The starting design is a 92-residue minibinder that rests two helices and nearby loops against a bacterial histidine phosphatase family protein, mostly near the end of the target sequence shown.

Target: MDRLTTFFFLRHAEAANPDVYHGAESDVSLGPRGIEQAERVAQFLAEKKITRLVSSGMKRARETALRIAAACNLEIEIQPRLHERRVGTLSGTVNNLPDGPWRKTLNRWQAGEINFAPEGSESFADIRNRVVPIWEDLAARHAGERVAVVAHGTVLKVLYLTLLPEWSVSDWDKMGVIPNVGVTEFNGEGKTWKAECLNLIPPKVLLARPPVD

Starting design: KKRKAPAAGPLPNGAMNPENEADALEILAEMREIHEAGFSVNLDRMKELFKELYAILKVEEFSQKELLDILRDAMQASPEEMAFFRELLASL

This is the structural model for those sequences.
């Protein structure tokens, strides 16, 4: 029997200015707490026998992946098209307004309008069509391996809601926020995938805080 | 069984004392287990663990906000569950 393929997906560690939305248009670095989170999640992943490491090309993802690469003694495969959702001029703005454009977009996606997007931004379907083929290629090229993938909150949520049979786009709010450095473990092959854990923050990462200066 | 009083902390570089860190991790793991079984299943034990975690994190100079953020993230706690912890914190 062929060995199943395992993915360890995680959202990059906390970026600078964590209270505002950073879409693909904002290429911000990790903040001070994010650096500590990245180092701690790297130590957690070092125990998982990771054989491949993939990252989006965005700075916050690459900086997270650099710590993982060092801890696991791996090179980083950059996938530029794993970038966060394009949000147009909303990148860098407060993102959780109760009647804001993002909340209205999410309501329409959950109602099945997966092609809806405000001008200049990506819809659920746009992200899915961009990201799923990348994941399919990684799954084929790294069949039977243990692959870590560092990406972004909206991108990962679209991927989870698309790939896991018990989830759908209508469950967007039910799945909740994808936490920084929350680890999701997928096991499977072909079209059959199961999450062993979803958005797990490793215990030592919970204790991360900005270093004393 | 109750833990001994926390060791001195933090270390000069701001890192946690390893004994305190180990205790905090054990406490967080048990809180997560209780939460997975149902938040209200063992509230007395949850309160006890909260007070033990608070004592450790206070010695390690975590802020009250940091403590609450840790609890929320450890359990993916709902707003109602977080209100429970805020009420406990106010009583200390």
């Amino acid at each position: 029997m062929d060995r199943l393929t395992t993915f360890f997906f995680l959202r990059h560690a906390e970026a600078a200015n964590p209270d505002v939305y950073h879409g693909a248009e904002s290429d911000v670095s990790l903040g001070p707490r994010g650096i500590e989170q990245a180092e701690r999640v790297a130590q957690f992943l070092a125990e998982k026998k990771i054989t491949r490491l993939v990252s989006s090309g965005m700075k916050r993802a690459r900086e997270t992946a650099l710590r993982i690469a060092a801890a696991c003694n791996l090179e980083i495969e950059i996938q530029p098209r794993l970038h966060e959702r394009r949000v147009g001029t909303l990148s860098g703005t407060v993102n959780n307004l109760p009647d804001g454009p993002w909340r209205k977009t999410l309501n329409r996606w959950q109602a099945g309008e997966i092609n809806f997007a405000p001008e200049g931004s990506e819809s659920f379907a746009d992200i899915r069509n961009r990201v799923v083929p990348i994941w399919e290629d990684l799954a084929a090229r790294h069949a039977g391996e243990r692959v870590a993938v560092v990406a972004h909150g909206t991108v990962l949520k679209v991927l989870y809601l698309t790939l896991l049979p018990e989830w759908s786009v209508s469950d967007w709010d039910k799945m909740g926020v994808i936490p920084n450095v929350g680890v999701t473990e997928f096991n499977g092959e072909g079209k059959t995938w199961k999450a062993e854990c979803l958005n797990l923050i490793p215990p030592k990462v919970l204790l991360a805080r900005p270093p004393v200066d | 069984k109750k833990r001994k009083a926390p060791a001195a902390g933090p270390l000069p570089n701001g890192a946690m004392n390893p004994e305190n860190e180990a205790d905090a991790l054990e406490i967080l793991a048990e809180m997560r287990e209780i939460h997975e079984a149902g938040f209200s299943v063992n509230l007395d034990r949850m309160k006890e663990l909260f007070k033990e975690l608070y004592a450790i994190l206070k010695v390690e100079e975590f802020s009250q906000k940091e403590l609450l953020d840790i609890l929320r993230d450890a359990m993916q706690a709902s707003p109602e569950e977080m209100a429970f912890f805020r009420e406990l914190l106010a009583s200390l």

On binder helix 1, L25 and L28 lie against the target helix carrying P203, K204, L206 and L207, while E21 pairs with target R40. On helix 3, I70 and A74 meet target L206, and D73 pairs with target R33. Binder loops gather around target R209. All structures and binding effects here are computed predictions, not experimental measurements. Each trial substitutes binder residues in the reference, the best design so far.

Trial 1 combines R32Q and F62W. R32, on helix 1, hydrogen-bonds to the backbone of target I201, and loop residue F62 leans on target R209. Does this variant lose affinity?

Prediction: No, it gains affinity and becomes the reference. Q32 keeps the hydrogen bond, W62 reaches target L207 as well as R209, and binder E66 gains a salt bridge to R209. The broader ring may help, but neither substitution is tested alone.

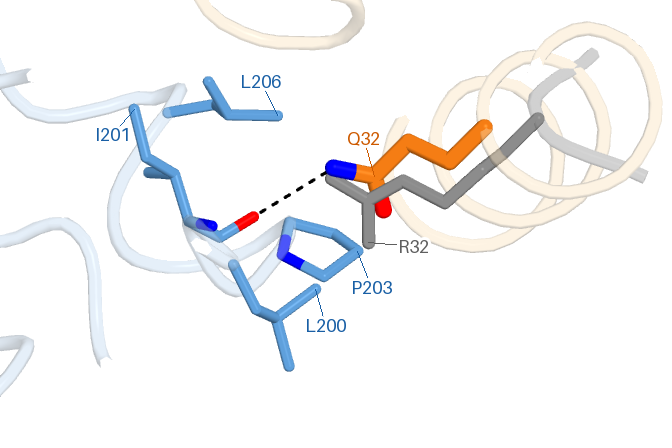
R32Q beside target L200, I201, P203 and L206, with the old side chain gray, the new one orange and the target's residues blue. Only one of the repeated predictions is pictured each time, with dashes for its possible hydrogen bonds; the text goes by what most predictions agree on, which may be fewer bonds.

Trial 2 makes L28V on helix 1, where leucine nestles against target P203, L206 and L207. Does it raise binding?

Prediction: It doesn't; it lowers it. V28 retains only P203, probably because valine is too short to span this hydrophobic patch.

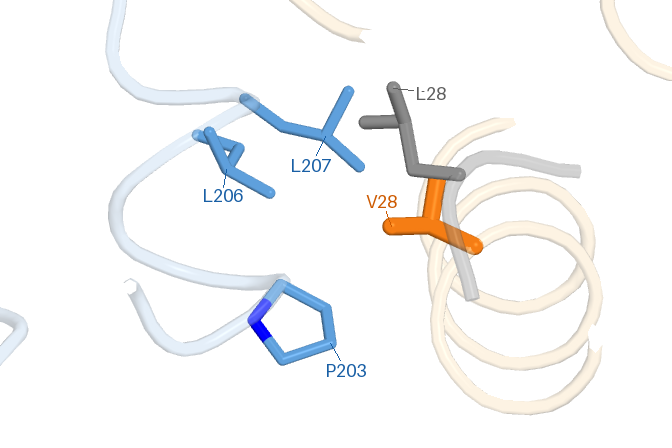
L28V beside target P203, L206 and L207.

Trial 3 brings P12D to a loop position with no lasting target contact. Good idea or bad idea for binding?

Prediction: Neither, really. Binding holds about steady, and the reference stands. D12 forms no stable contact either, which likely explains why the charge is tolerated.

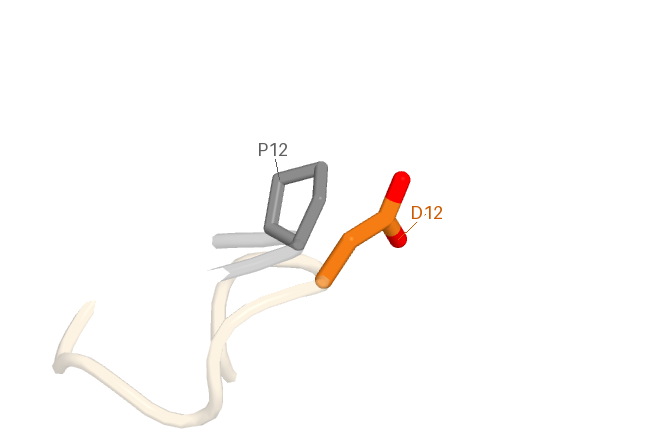
P12D, with no target residue near enough to draw.

Trial 4, E21V, replaces the helix 1 glutamate that pairs with target R40. How does it change binding?

Prediction: It leaves binding much as is, and is not kept. V21 only grazes target L207, while binder A24 and Q32 gain packing that may offset the lost salt bridge.

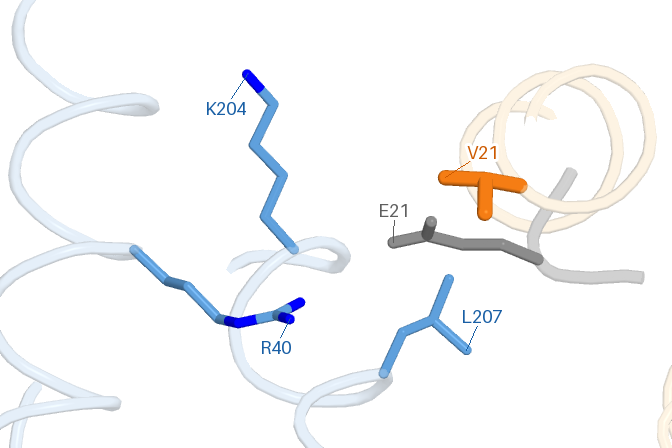
E21V beside target R40, K204 and L207.

Trial 5, E21D, shortens that same partner of target R40 while keeping its charge. Does this variant lose affinity?

Prediction: Yes, affinity is lost. D21 no longer pairs with R40 and just brushes target L207. Valine also gives up the bridge, so that alone cannot explain the drop. Aspartate may add the cost of an unpaired charge near a hydrophobic surface.

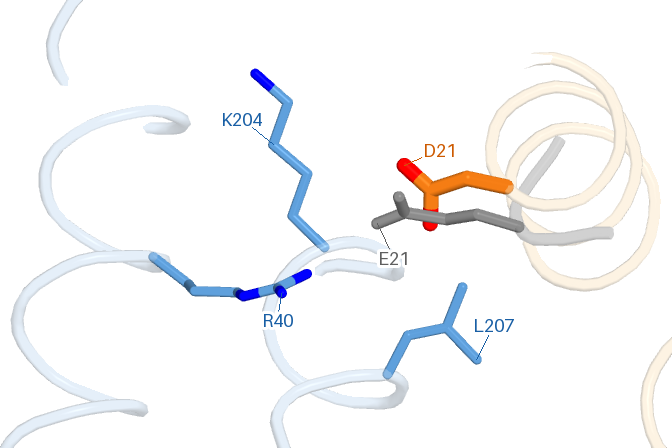
E21D beside target R40, K204 and L207.

Trial 6, L28K, puts a positive charge where leucine covers target P203, L206 and L207. Does it raise binding?

Prediction: It doesn't; it lowers it sharply. The variant cannot be placed reliably on the target, so its contacts are unknown. Burying a charge among nonpolar groups is the likely penalty.

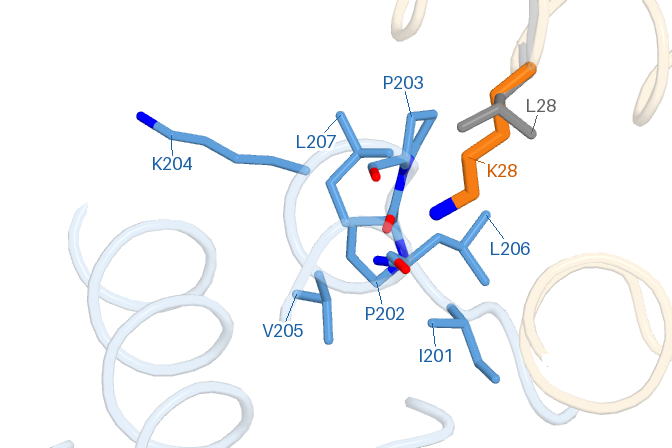
L28K laid onto the reference's pose, beside the target stretch from I201 to L207.

Trial 7, L71A, trims a helix 3 leucine that has no regular contact with the target. Good idea or bad idea for binding?

Prediction: Good idea; affinity rises, and L71A joins the reference. A71 does not engage the target either. Elsewhere, binder Q32 picks up target L200, and binder E61 gains a backbone hydrogen bond with target R209. The effect may be indirect; the contacts do not establish a cause.

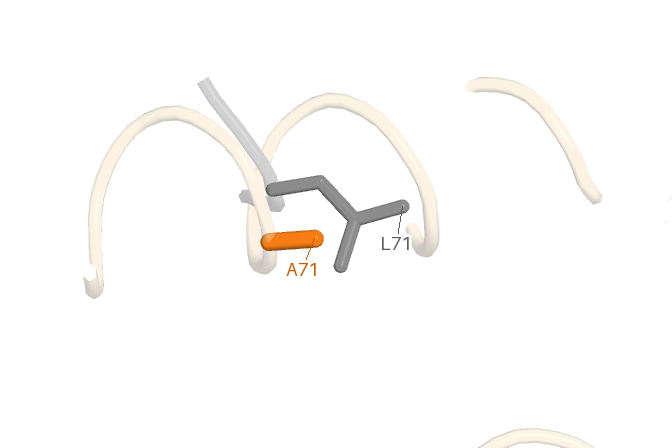
L71A, with no target residue near enough to draw.

Trial 8 makes A24E on helix 1, where alanine lightly touches target L207. What does it do to binding?

Prediction: It erodes binding severely. E24 presses against L207, while binder L28 loses its hold on that residue. The larger, charged side chain seems to intrude on the hydrophobic packing.

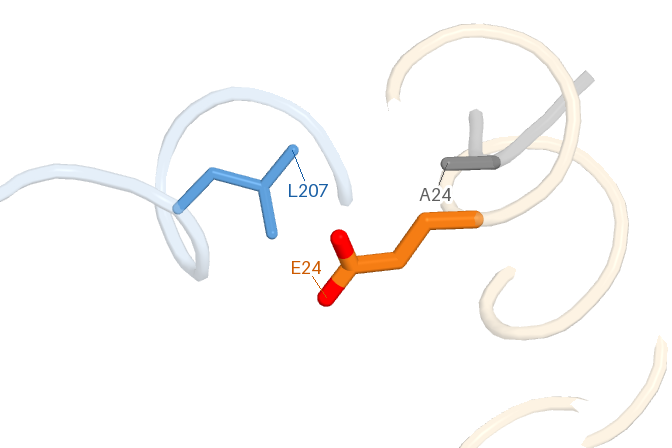
A24E beside target L207.

Trial 9 pairs Q32M with E60D. Q32 touches target L200 and P203 and bonds to the I201 backbone; E60, on helix 2, skims target R209. Does this variant lose affinity?

Prediction: Yes, affinity is lost. M32 keeps only P203, D60 makes a backbone hydrogen bond with R209, and binder D73 parts from target R33. Methionine's side chain cannot donate glutamine's hydrogen bond, a plausible cause, though the effects of the two substitutions cannot be separated.

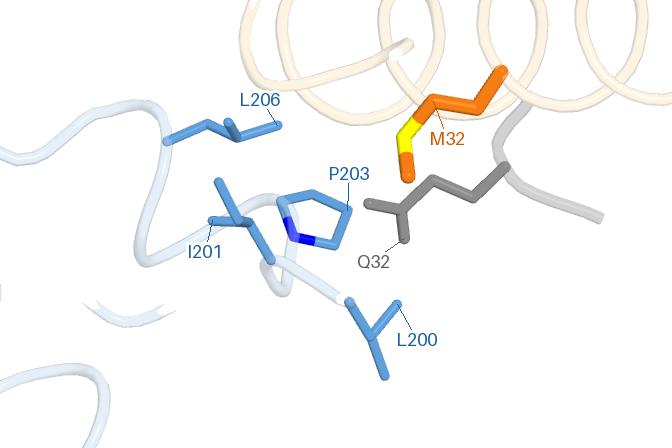
Q32M beside target L200, I201, P203 and L206.

Trial 10, W62D, exchanges the loop ring resting on target L207 and R209 for a small acid. Does it raise binding?

Prediction: It doesn't; it lowers it. D62 forms a salt bridge with R209, but binder E66 loses its own. Trading one charge partner for another apparently fails to repay the missing aromatic surface.

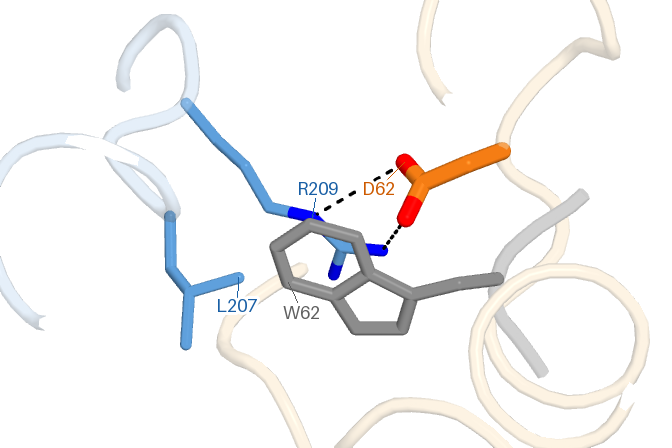
W62D beside target L207 and R209.

Trial 11, L28Y, places an aromatic ring where leucine meets target P203, L206 and L207. Good idea or bad idea for binding?

Prediction: Bad idea; binding drops steeply. Y28 keeps P203 and L206 but loses L207. It hydrogen-bonds to the backbone of target I201, while binder Q32 loses that bond. Tyrosine is probably too bulky and displaces its neighbour.

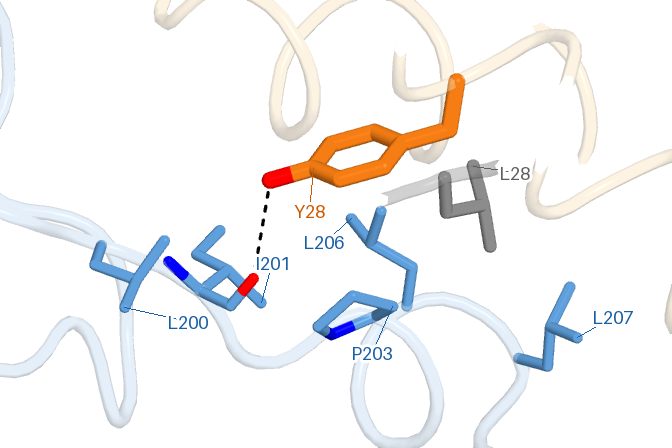
L28Y beside target L200, I201, P203, L206 and L207.

Trial 12, D73Y, replaces the helix 3 aspartate paired with target R33. How does it change binding?

Prediction: It weakens binding greatly, even though Y73 lies against target P179 and I201 and binder Q76 gains contact with target N199. The salt bridge is gone and the ring may fit awkwardly, but the contacts do not clearly explain so large a loss.

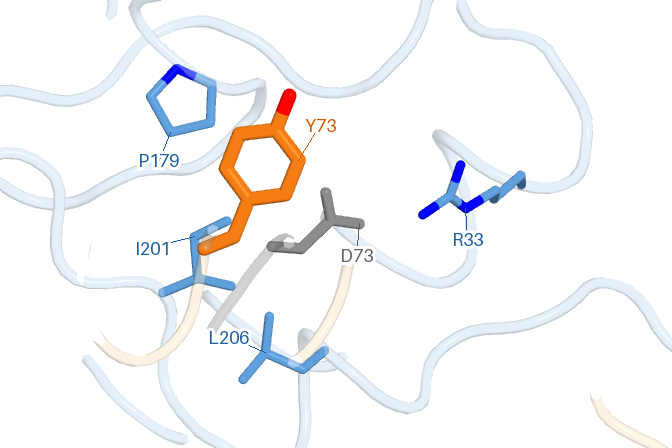
D73Y beside target R33, P179, I201 and L206.

Trial 13, L25V, shortens a helix 1 side chain that touches target P203, K204 and L207. Does this variant lose affinity?

Prediction: No, it gains affinity, and L25V is carried forward. V25 keeps P203 and K204, while binder A24 settles against L207. The smaller residue may let the helix seat better. The gain comes despite lost contacts, including the bridge from binder D73 to target R33.

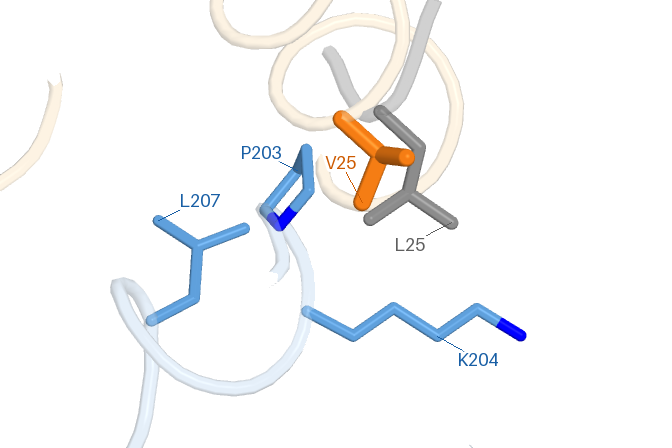
L25V beside target P203, K204 and L207.

Trial 14, D73N, removes the charge from a residue that now rests on target I201. Does it raise binding?

Prediction: It doesn't; binding is about flat, and the reference keeps D73. N73 makes the same contact. Charge seems dispensable in this design, suggesting that bulk contributes to the trouble with tyrosine.

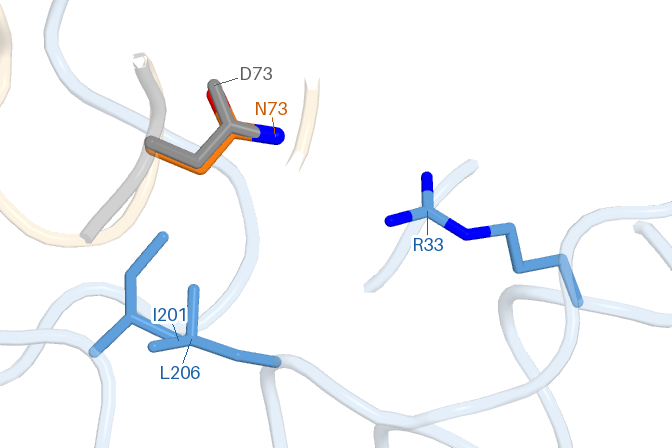
D73N beside target R33, I201 and L206.

Trial 15 combines the loop substitutions M16F and W62F. M16 touches target L207, and W62 spans target L207 and R209. Good idea or bad idea for binding?

Prediction: Neither, really. Binding stays about level, and the pair is not adopted. F16 holds L207, while F62 keeps only R209. Either ring may serve at position 62, although F16 could be masking a loss.

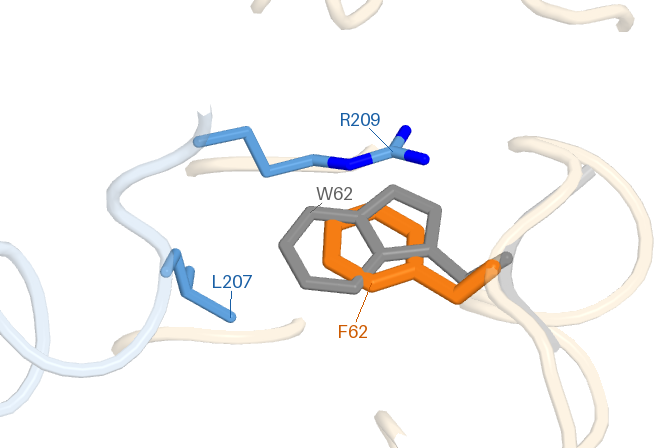
W62F beside target L207 and R209.

Trial 16, L28D, puts a short acid in place of the leucine on target P203, L206 and L207. What does it do to binding?

Prediction: It erodes binding drastically, and no dependable bound arrangement emerges. Aspartate likely combines too little reach with a charge that is costly to bury.

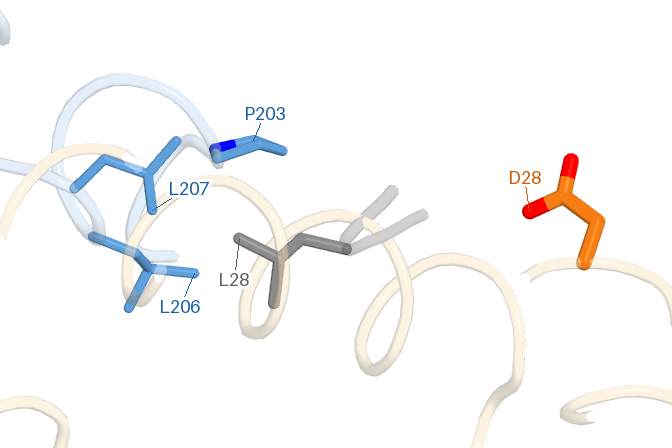
L28D laid onto the reference's pose, beside target P203, L206 and L207.

The best design is the reference from trial 13, carrying L25V, R32Q, F62W and L71A. It is predicted to bind far better than the start, with a confidently modelled interface.

Final design: KKRKAPAAGPLPNGAMNPENEADAVEILAEMQEIHEAGFSVNLDRMKELFKELYAILKVEEWSQKELLDIARDAMQASPEEMAFFRELLASL

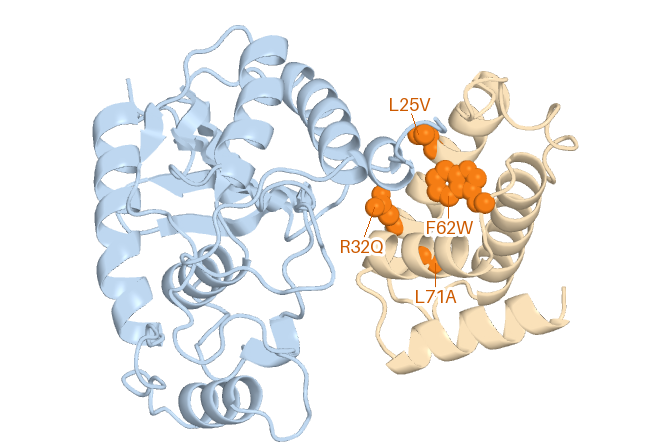
The whole final complex, with the target pale blue, the binder pale orange and side chains that differ from the start as orange spheres.

The predictions favor a close hydrophobic fit over target P203, L206 and L207. Binder position 28 is central and prefers leucine to every shorter, bulkier or charged replacement tried. Around it, modest size does well: alanine over glutamate at 24, and valine over leucine at 25. Alanine is also favored at 71, outside the direct contacts.

At the rim, the favored binder has glutamine at 32 to hydrogen-bond with the backbone of target I201, an aromatic ring at 62 against target R209, and E66 to pair with that arginine, though their separate contributions are less certain. Binder position 21 accepts glutamate or valine, and 73 accepts aspartate or asparagine. The predictions argue against charge on the hydrophobic patch, aspartate at 21 or 62, and tyrosine at 28 or 73, even when the substitution brings a new contact of its own.